# Mutations in a nanobody modelled against a DUF5615 domain

A binder to this site had to accommodate a chemically mixed surface, in which acidic, basic and amide side chains lay alongside a few nonpolar ones, spread over helices and loops. Burying such a surface generally costs polar groups their water, so they need suitable partners in return. The target was a DUF5615 domain-containing protein from Betaproteobacteria, and the binder was a nanobody (VHH). All structures and binding effects reported here were computed; none were measured.

Target sequence: MNLKFKLDENLPEAVRQSLTALGVDAHTVAEEHLAGAPDDKVLRACVAENRVLITLDLDFSDIRAYPPGSHPGIWVLRPARQTFAAIEALVQAGLRLATVERVPGQLWVIDEKRVRIRDGYA

Starting nanobody: QVQLVESGGGLVQVGGSLRLSCVVSGSLKDDDWIGWYRQAPGKRREMVADILGEDNTNYAGSVKGRFTISRDNAKKTSYLQMNNVKPEDTGVYYCRLLSDGSYWGQGTQVTVSS

Modelled complex:
């Protein structure tokens, strides 16, 4: 898998470490000195670095602010309960789907039941 | 109901050390995740360190080698040892528990003075 990721500050560092252990290229906002930066600066960094953003922040699902096709991909995780295991499982579900689905430019909303892909306009 | 109470914050000189504690009321399981975050004025909360289980520790690059996270499950407590503190370490420090939900403490102020 050649995808590269950036994890928002709300994701545990242990998630990034688990991705690195799998050979997945993952950076965090803190690791790149973007900690505390506004959402638009974080997404611009993702665009500049060609990295898929993984986040728990539902604000990134606003297609008016972050139009499909304008970014390398956004994964918004929606666990039913915020446990480490649930967050990790949703990231793994995204990784599995990315082996067979196109990721760039798309918004993925991932929960325990499905991955919803949005590439259109409301 | 799970509650988290941080303590140990205060004023510390550049290069000094400080130890923060986070006491969990209620259940703390061996496989629960605990994290420490900090927030400077006008910025979003940023992750500083986390611990999964007893020995899976991870650190933000800005604190690696200077800060140490640990936990004592018998006391239901996590510790953040802050060594060689810098002005940029100033902020409110929060602990967070991921168990059957996400829980946050109220925070403890750390101020690094020159």
């Amino acid at each position: 898998m050649n995808l590269k990721f950036k994890l928002d500050e709300n994701l545990p560092e242990a998630v990034r470490q688990s991705l690195t252990a799998l050979g997945v290229d993952a950076h965090t906002v803190a690791e790149e000195h973007l900690a505390g930066a506004p959402d638009d600066k974080v997404l611009r960094a993702c665009v500049a670095e060609n990295r898929v953003l993984i986040t728990l922040d539902l604000d990134f699902s606003d297609i008016r602010a972050y139009p499909p096709g304008s970014h390398p991909g956004i994964w918004v995780l929606r666990p039913a309960r915020q446990t480490f295991a649930a967050i990790e499982a949703l990231v793994q579900a995204g990784l599995r789907l990315a082996t067979v689905e196109r990721v760039p430019g798309q918004l993925w909303v991932i929960d325990e039941k499905r991955v919803r892909i949005r590439d259109g306009y409301a | 109901q799970v509650q988290l109470v941080e303590s140990g914050g205060g004023l510390v000189q550049v290069g000094g050390s400080l130890r923060l504690s986070c006491v969990v009321s209620g259940s703390l399981k061996d496989d629960d995740w605990i994290g420490w975050y900090r927030q400077a004025p006008g910025k979003r909360r940023e992750m500083v360190a986390d611990i999964l289980g007893e020995d899976n520790t991870n650190y933000a690059g800005s604190v690696k080698g200077r800060f140490t996270i640990s936990r004592d499950n018998a006391k239901k407590t996590s510790y953040l040892q802050m060594n060689n503190v810098k002005p940029e370490d100033t902020g409110v420090y929060y602990c967070r528990l991921l168990s059957d939900g996400s829980y946050w403490g109220q925070g403890t102020q750390v101020t690094v003075s020159s």

Residues were numbered sequentially along each chain, without an antibody numbering scheme. Every mutation was in the nanobody, and each mutant was built on and compared with the current lead, initially the starting sequence.

## 1. Position 59

The first mutation was Y to L at position 59 in CDR2, where tyrosine only grazed target E13. The mutant ranked about level with the current lead and was not kept. Leucine made no persistent target contact, suggesting that the ring had contributed little.

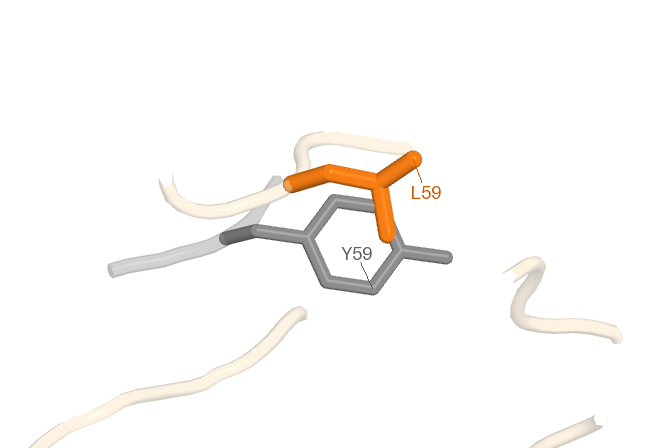
Y to L at position 59, with no target residue close enough to draw; close-ups show old side chains in gray, new ones in orange and target residues in blue. The close-ups each come from a single predicted structure, whose polar contacts are dashed; the text goes by what most predictions agree on, which may be fewer bonds.

## 2. Position 98

L to Q at position 98 replaced a CDR3 leucine that lay against target Q82 and T83. The mutant was predicted to bind far worse, and no reliable pose emerged. A polar amide probably substituted poorly for leucine's nonpolar packing.

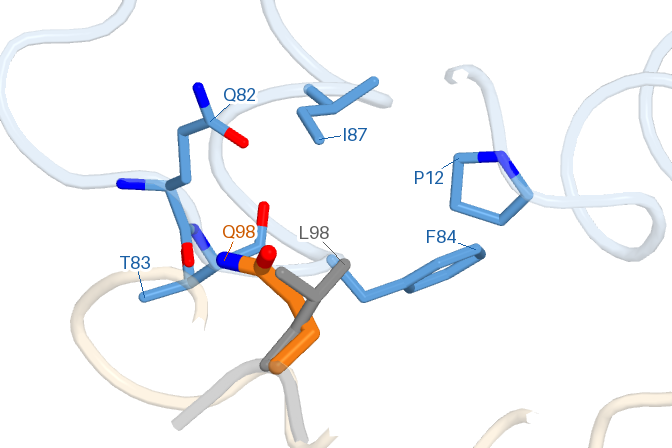
L to Q at position 98, overlaid on the lead's pose near target P12, Q82, T83 and F84.

## 3. Position 52

In CDR2, L to Y at position 52 altered a side chain resting on target F84. The ranking was essentially unchanged, and leucine stayed. Tyrosine also packed against F84, so either side chain apparently could cover that ring in this background.

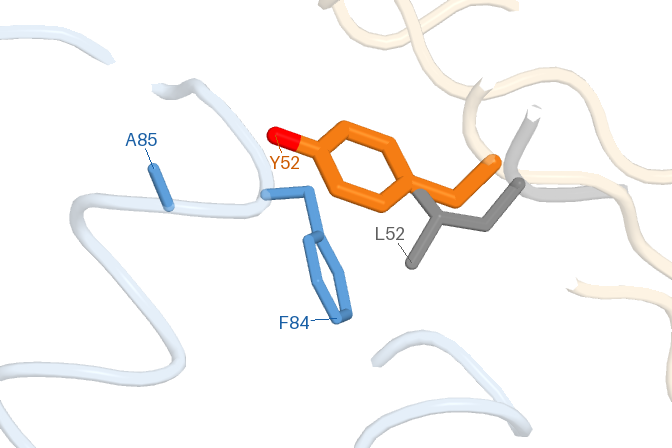
L to Y at position 52, beside target F84 and A85.

## 4. Position 52

The same leucine, packed against target F84, was changed again with L to D at position 52. The modelled interface deteriorated sharply, leaving the placement uncertain. A short carboxylate would be costly to desolvate and would offer the phenyl ring little nonpolar surface.

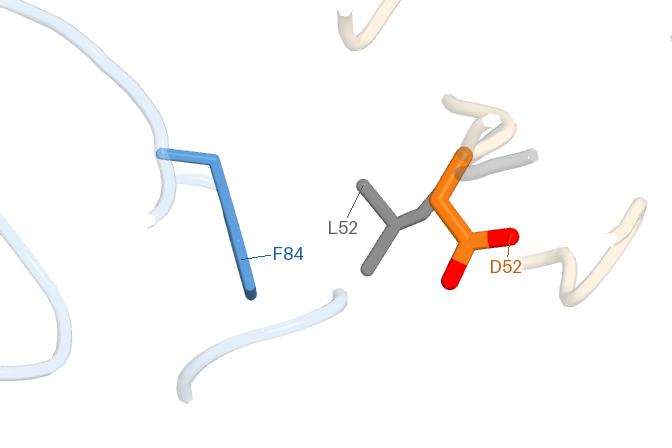
L to D at position 52, overlaid on the lead's pose beside target F84.

## 5. Positions 29, 52 and 55

This mutant combined K to F at position 29 in CDR1 with L to M at position 52 and D to S at position 55 in CDR2. Of the original residues, only L52 had a steady partner, target F84. The combination ranked far lower and had no dependable pose. Flexible methionine may have covered F84 less well, but no single mutation could be blamed.

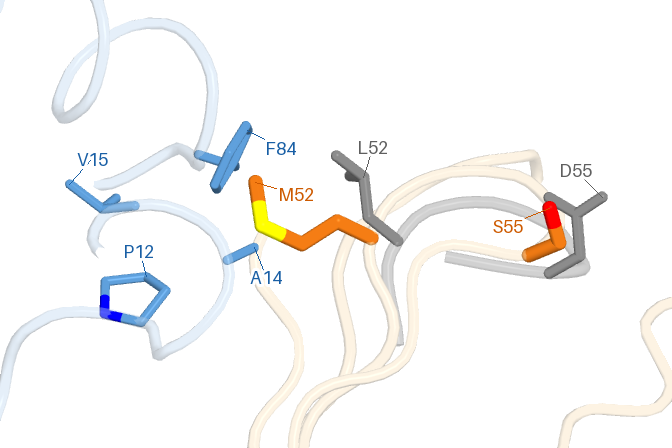
L to M at position 52 and D to S at position 55, overlaid on the lead's pose near target P12, A14 and F84.

## 6. Position 96

R to S at position 96 removed a CDR3 arginine that hydrogen-bonded to target Q82 and the backbone of target N10. The mutant was predicted to bind much more weakly and could not be placed with confidence. Serine was probably too short to bridge these two target loops.

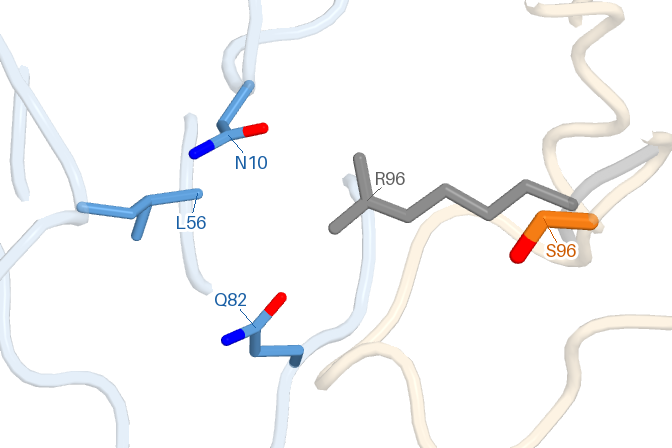
R to S at position 96, overlaid on the lead's pose near target N10, L56 and Q82.

## 7. Positions 29, 54 and 55

K to F at position 29, E to G at position 54 and D to S at position 55 replaced three charged loop residues, none in sustained contact with the target. This mutant ranked lower, without a reliable pose. The contacts did not explain the loss. Because mutant 5 shared two of these mutations, its decline need not have come from methionine.

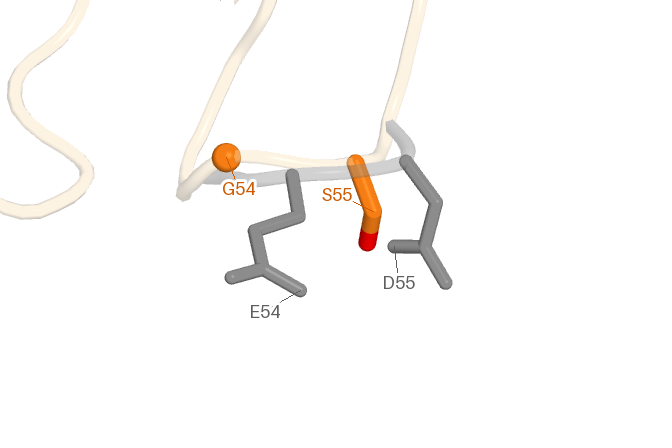
E to G at position 54 and D to S at position 55, overlaid on the lead's pose, with no target residue in range.

## 8. Position 100

D to S at position 100 changed a CDR3 residue whose backbone hydrogen-bonded to target R81. The modelled interface improved greatly, and the mutant became the current lead.

Serine merely brushed target R81 and T83, but contacts shifted elsewhere. Nanobody Y37 gained a hydrogen bond to the backbone of target E9, and nanobody N56 and N58 both bonded to target Q17. Lost were nanobody W33's packing on target F84, M47's packing on target E13 and R44's salt bridge to target E9. The benefit plausibly came from reseating the nanobody as a whole.

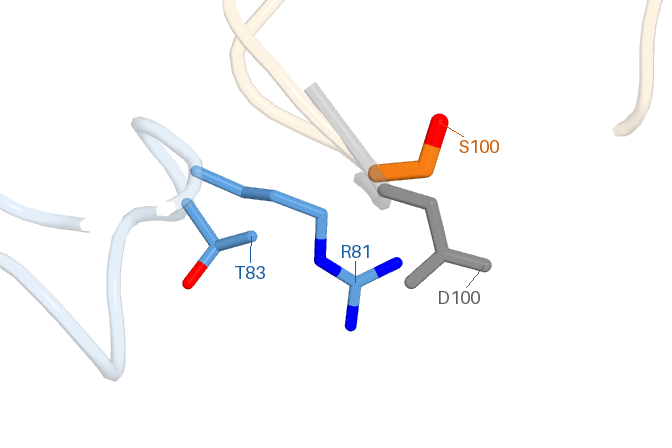
D to S at position 100, near target R81 and T83.

## 9. Position 52

L to Y at position 52 was repeated in the new background, where leucine still contacted target F84. The mutant was predicted to bind far worse. Tyrosine retained that contact, but both hydrogen bonds to target Q17 vanished, and the three contacts lost in mutant 8 returned. The larger ring, tolerated earlier, seemed incompatible with the new seating.

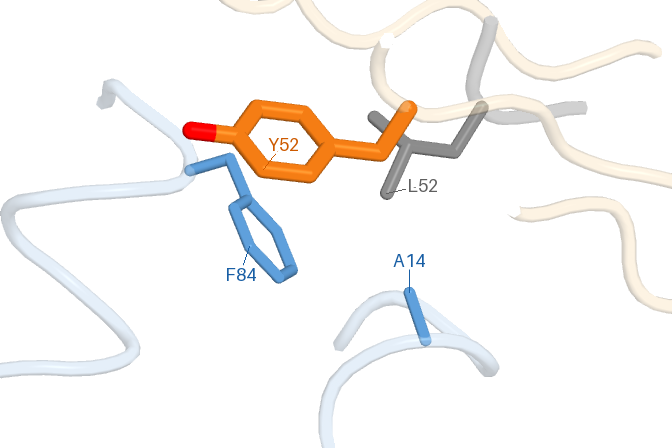
L to Y at position 52, near target A14 and F84.

## 10. Positions 50, 52 and 98

D to G at position 50, L to Y at position 52 and L to I at position 98 were introduced together. Nanobody D50 had hydrogen-bonded to the backbone of target E13, L52 had touched target F84, and L98 had packed against target P12, Q82 and T83. The mutant ranked much lower, with no trustworthy pose. Tyrosine alone had been damaging in this background, so the other effects remained unresolved, although glycine could not supply a side-chain hydrogen bond.

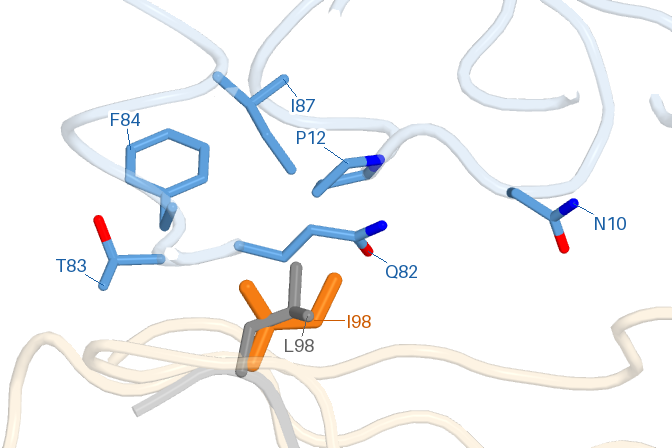
L to I at position 98, overlaid on the lead's pose near target P12, Q82, T83 and F84.

## 11. Position 31

In CDR1, D to G at position 31 removed a carboxylate that only skimmed target F84. Predicted to bind better, this mutant became the current lead. Glycine's contact was equally marginal, and nanobody L98 no longer packed on target T83. The contacts offered no explanation, though removing charge near a phenyl ring or freeing the loop might have helped.

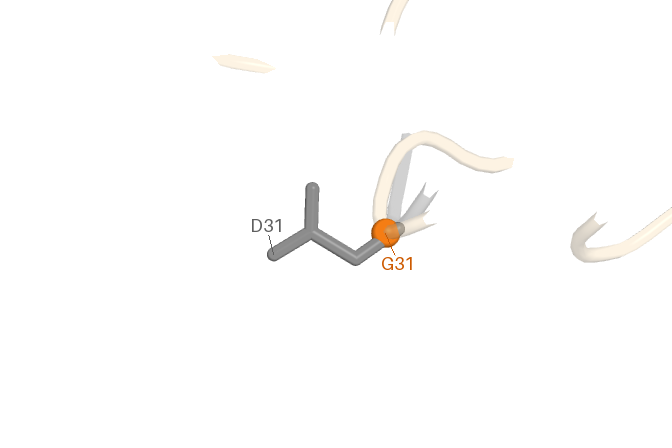
D to G at position 31, with no target residue close enough to draw.

## 12. Positions 98, 100 and 102

This CDR3 mutant carried L to I at position 98, S to R at position 100 and S to D at position 102. Nanobody L98 had packed on target P12 and Q82, S100 had grazed target R81 and T83, and S102 had lain against target Q82, sharing a backbone hydrogen bond. The modelled interface deteriorated severely, and no pose was reliable. Altered branching, repulsion between arginine and target R81, or a buried carboxylate could each have contributed.

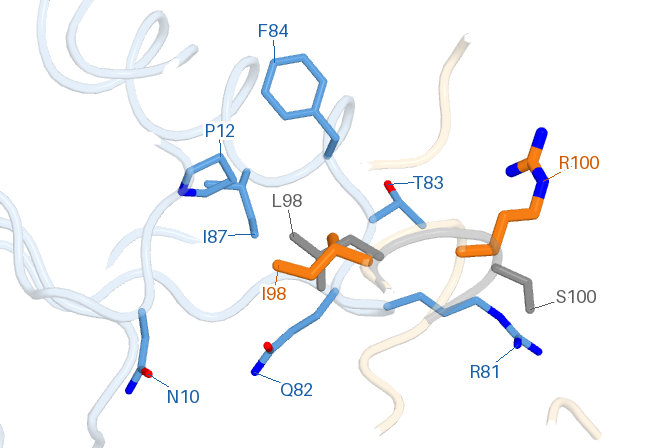
L to I at position 98 and S to R at position 100, overlaid on the lead's pose near target P12, R81, Q82 and T83.

## 13. Position 56

N to L at position 56 replaced a CDR2 amide hydrogen-bonded to target Q17. The mutant was predicted to bind far more weakly. Leucine found no lasting partner. Nanobody W33 regained target F84, R44 regained its salt bridge to target E9, and M47 packed on target P12, but these apparently did not compensate for the missing hydrogen bond.

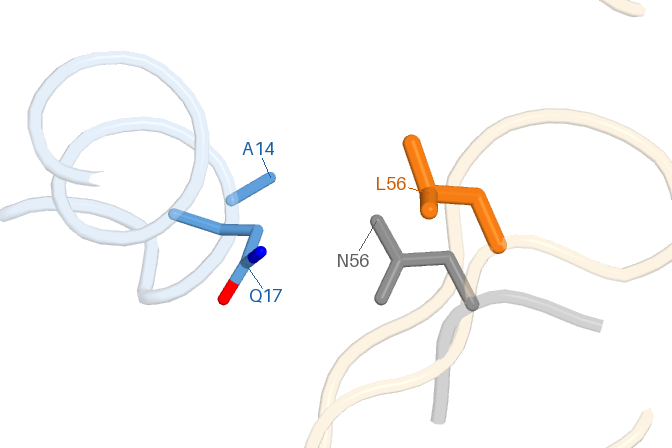
N to L at position 56, near target A14 and Q17.

## 14. Positions 55, 59 and 101

D to S at position 55 and Y to F at position 59 accompanied G to D at position 101. Neither CDR2 residue had steadily touched the target, while the CDR3 glycine had lightly contacted target Q82 and T83. The mutant ranked higher, and all three mutations passed into the current lead.

Nanobody D101 packed against target R81, formed a salt bridge with it and hydrogen-bonded to the backbone of target Q82. Nanobody G61 gained a backbone hydrogen bond with target A30, while S55 and F59 stayed out of steady contact. Charge pairing was a plausible contributor, but was never tested alone.

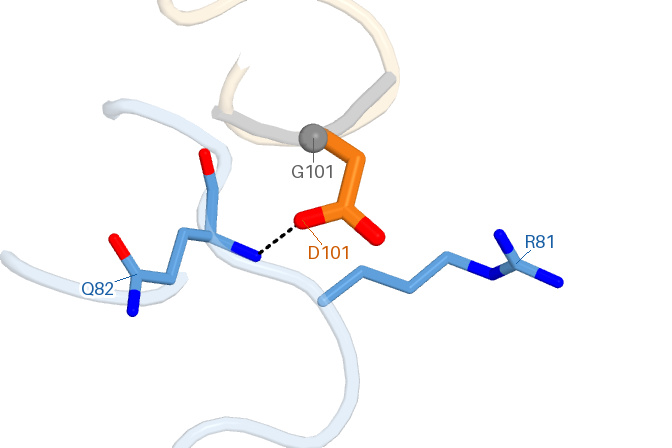
G to D at position 101, beside target R81 and Q82.

## 15. Position 58

N to R at position 58 changed a CDR2 residue that lay against target E13 and hydrogen-bonded to target Q17. The mutant ranked far lower, and its placement was uncertain. Despite the nearby acid, arginine may have been too long for the space that asparagine occupied.

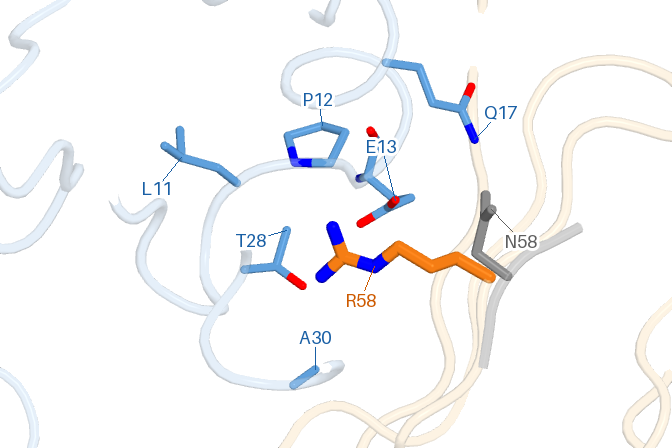
N to R at position 58, overlaid on the lead's pose near target P12, E13 and Q17.

## 16. Position 99

S to T at position 99 added a methyl group to a CDR3 residue at the fringe of target T83. The mutant was predicted to bind worse. Threonine's contact was just as faint and gave no explanation; its branching may have constrained the loop.

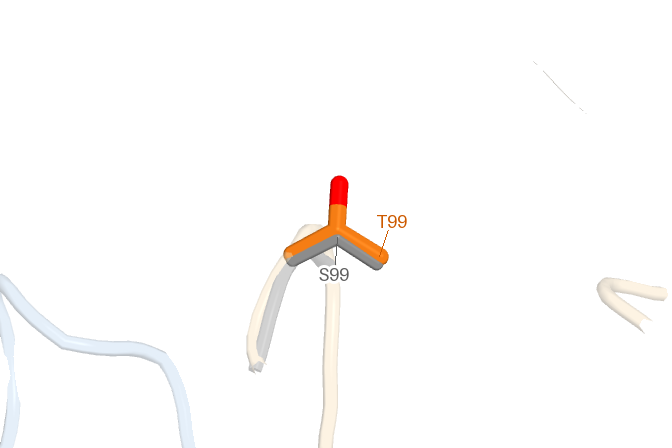
S to T at position 99, with no target residue close enough to draw.

## Final design and preferences of the site

Mutant 14 was the best overall, carrying G31, S55, F59, S100 and D101. It ranked far above the starting nanobody, and its interface was predicted with confidence.

Final nanobody: QVQLVESGGGLVQVGGSLRLSCVVSGSLKDGDWIGWYRQAPGKRREMVADILGESNTNFAGSVKGRFTISRDNAKKTSYLQMNNVKPEDTGVYYCRLLSSDSYWGQGTQVTVSS

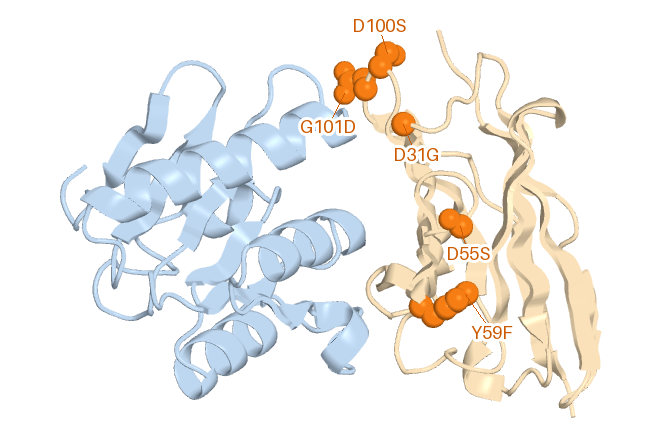
The final complex, with the target in pale blue, the nanobody in pale orange and side chains differing from the start as orange spheres.

The predictions favored leucine at nanobody position 52 against target F84, and at 98 against target P12 and Q82. They favored a long hydrogen-bond donor, R96, reaching target N10 and Q82, and compact amides at 56 and 58 facing target Q17. Serine at 100 and glycine at 31 outranked aspartate, whereas aspartate at 101 paired with target R81 within a favorable triple mutant. Nanobody W33, Y37, R44, E46, M47, D50, G61 and S102 also contacted the target, but their individual contributions were not tested.

The predictions disfavored aspartate at 52, glutamine at 98, serine at 96, leucine at 56, arginine at 58 and threonine at 99. Tyrosine at 52 was also one to avoid once serine occupied position 100, since a mutation tolerated in one modelled pose proved costly in another.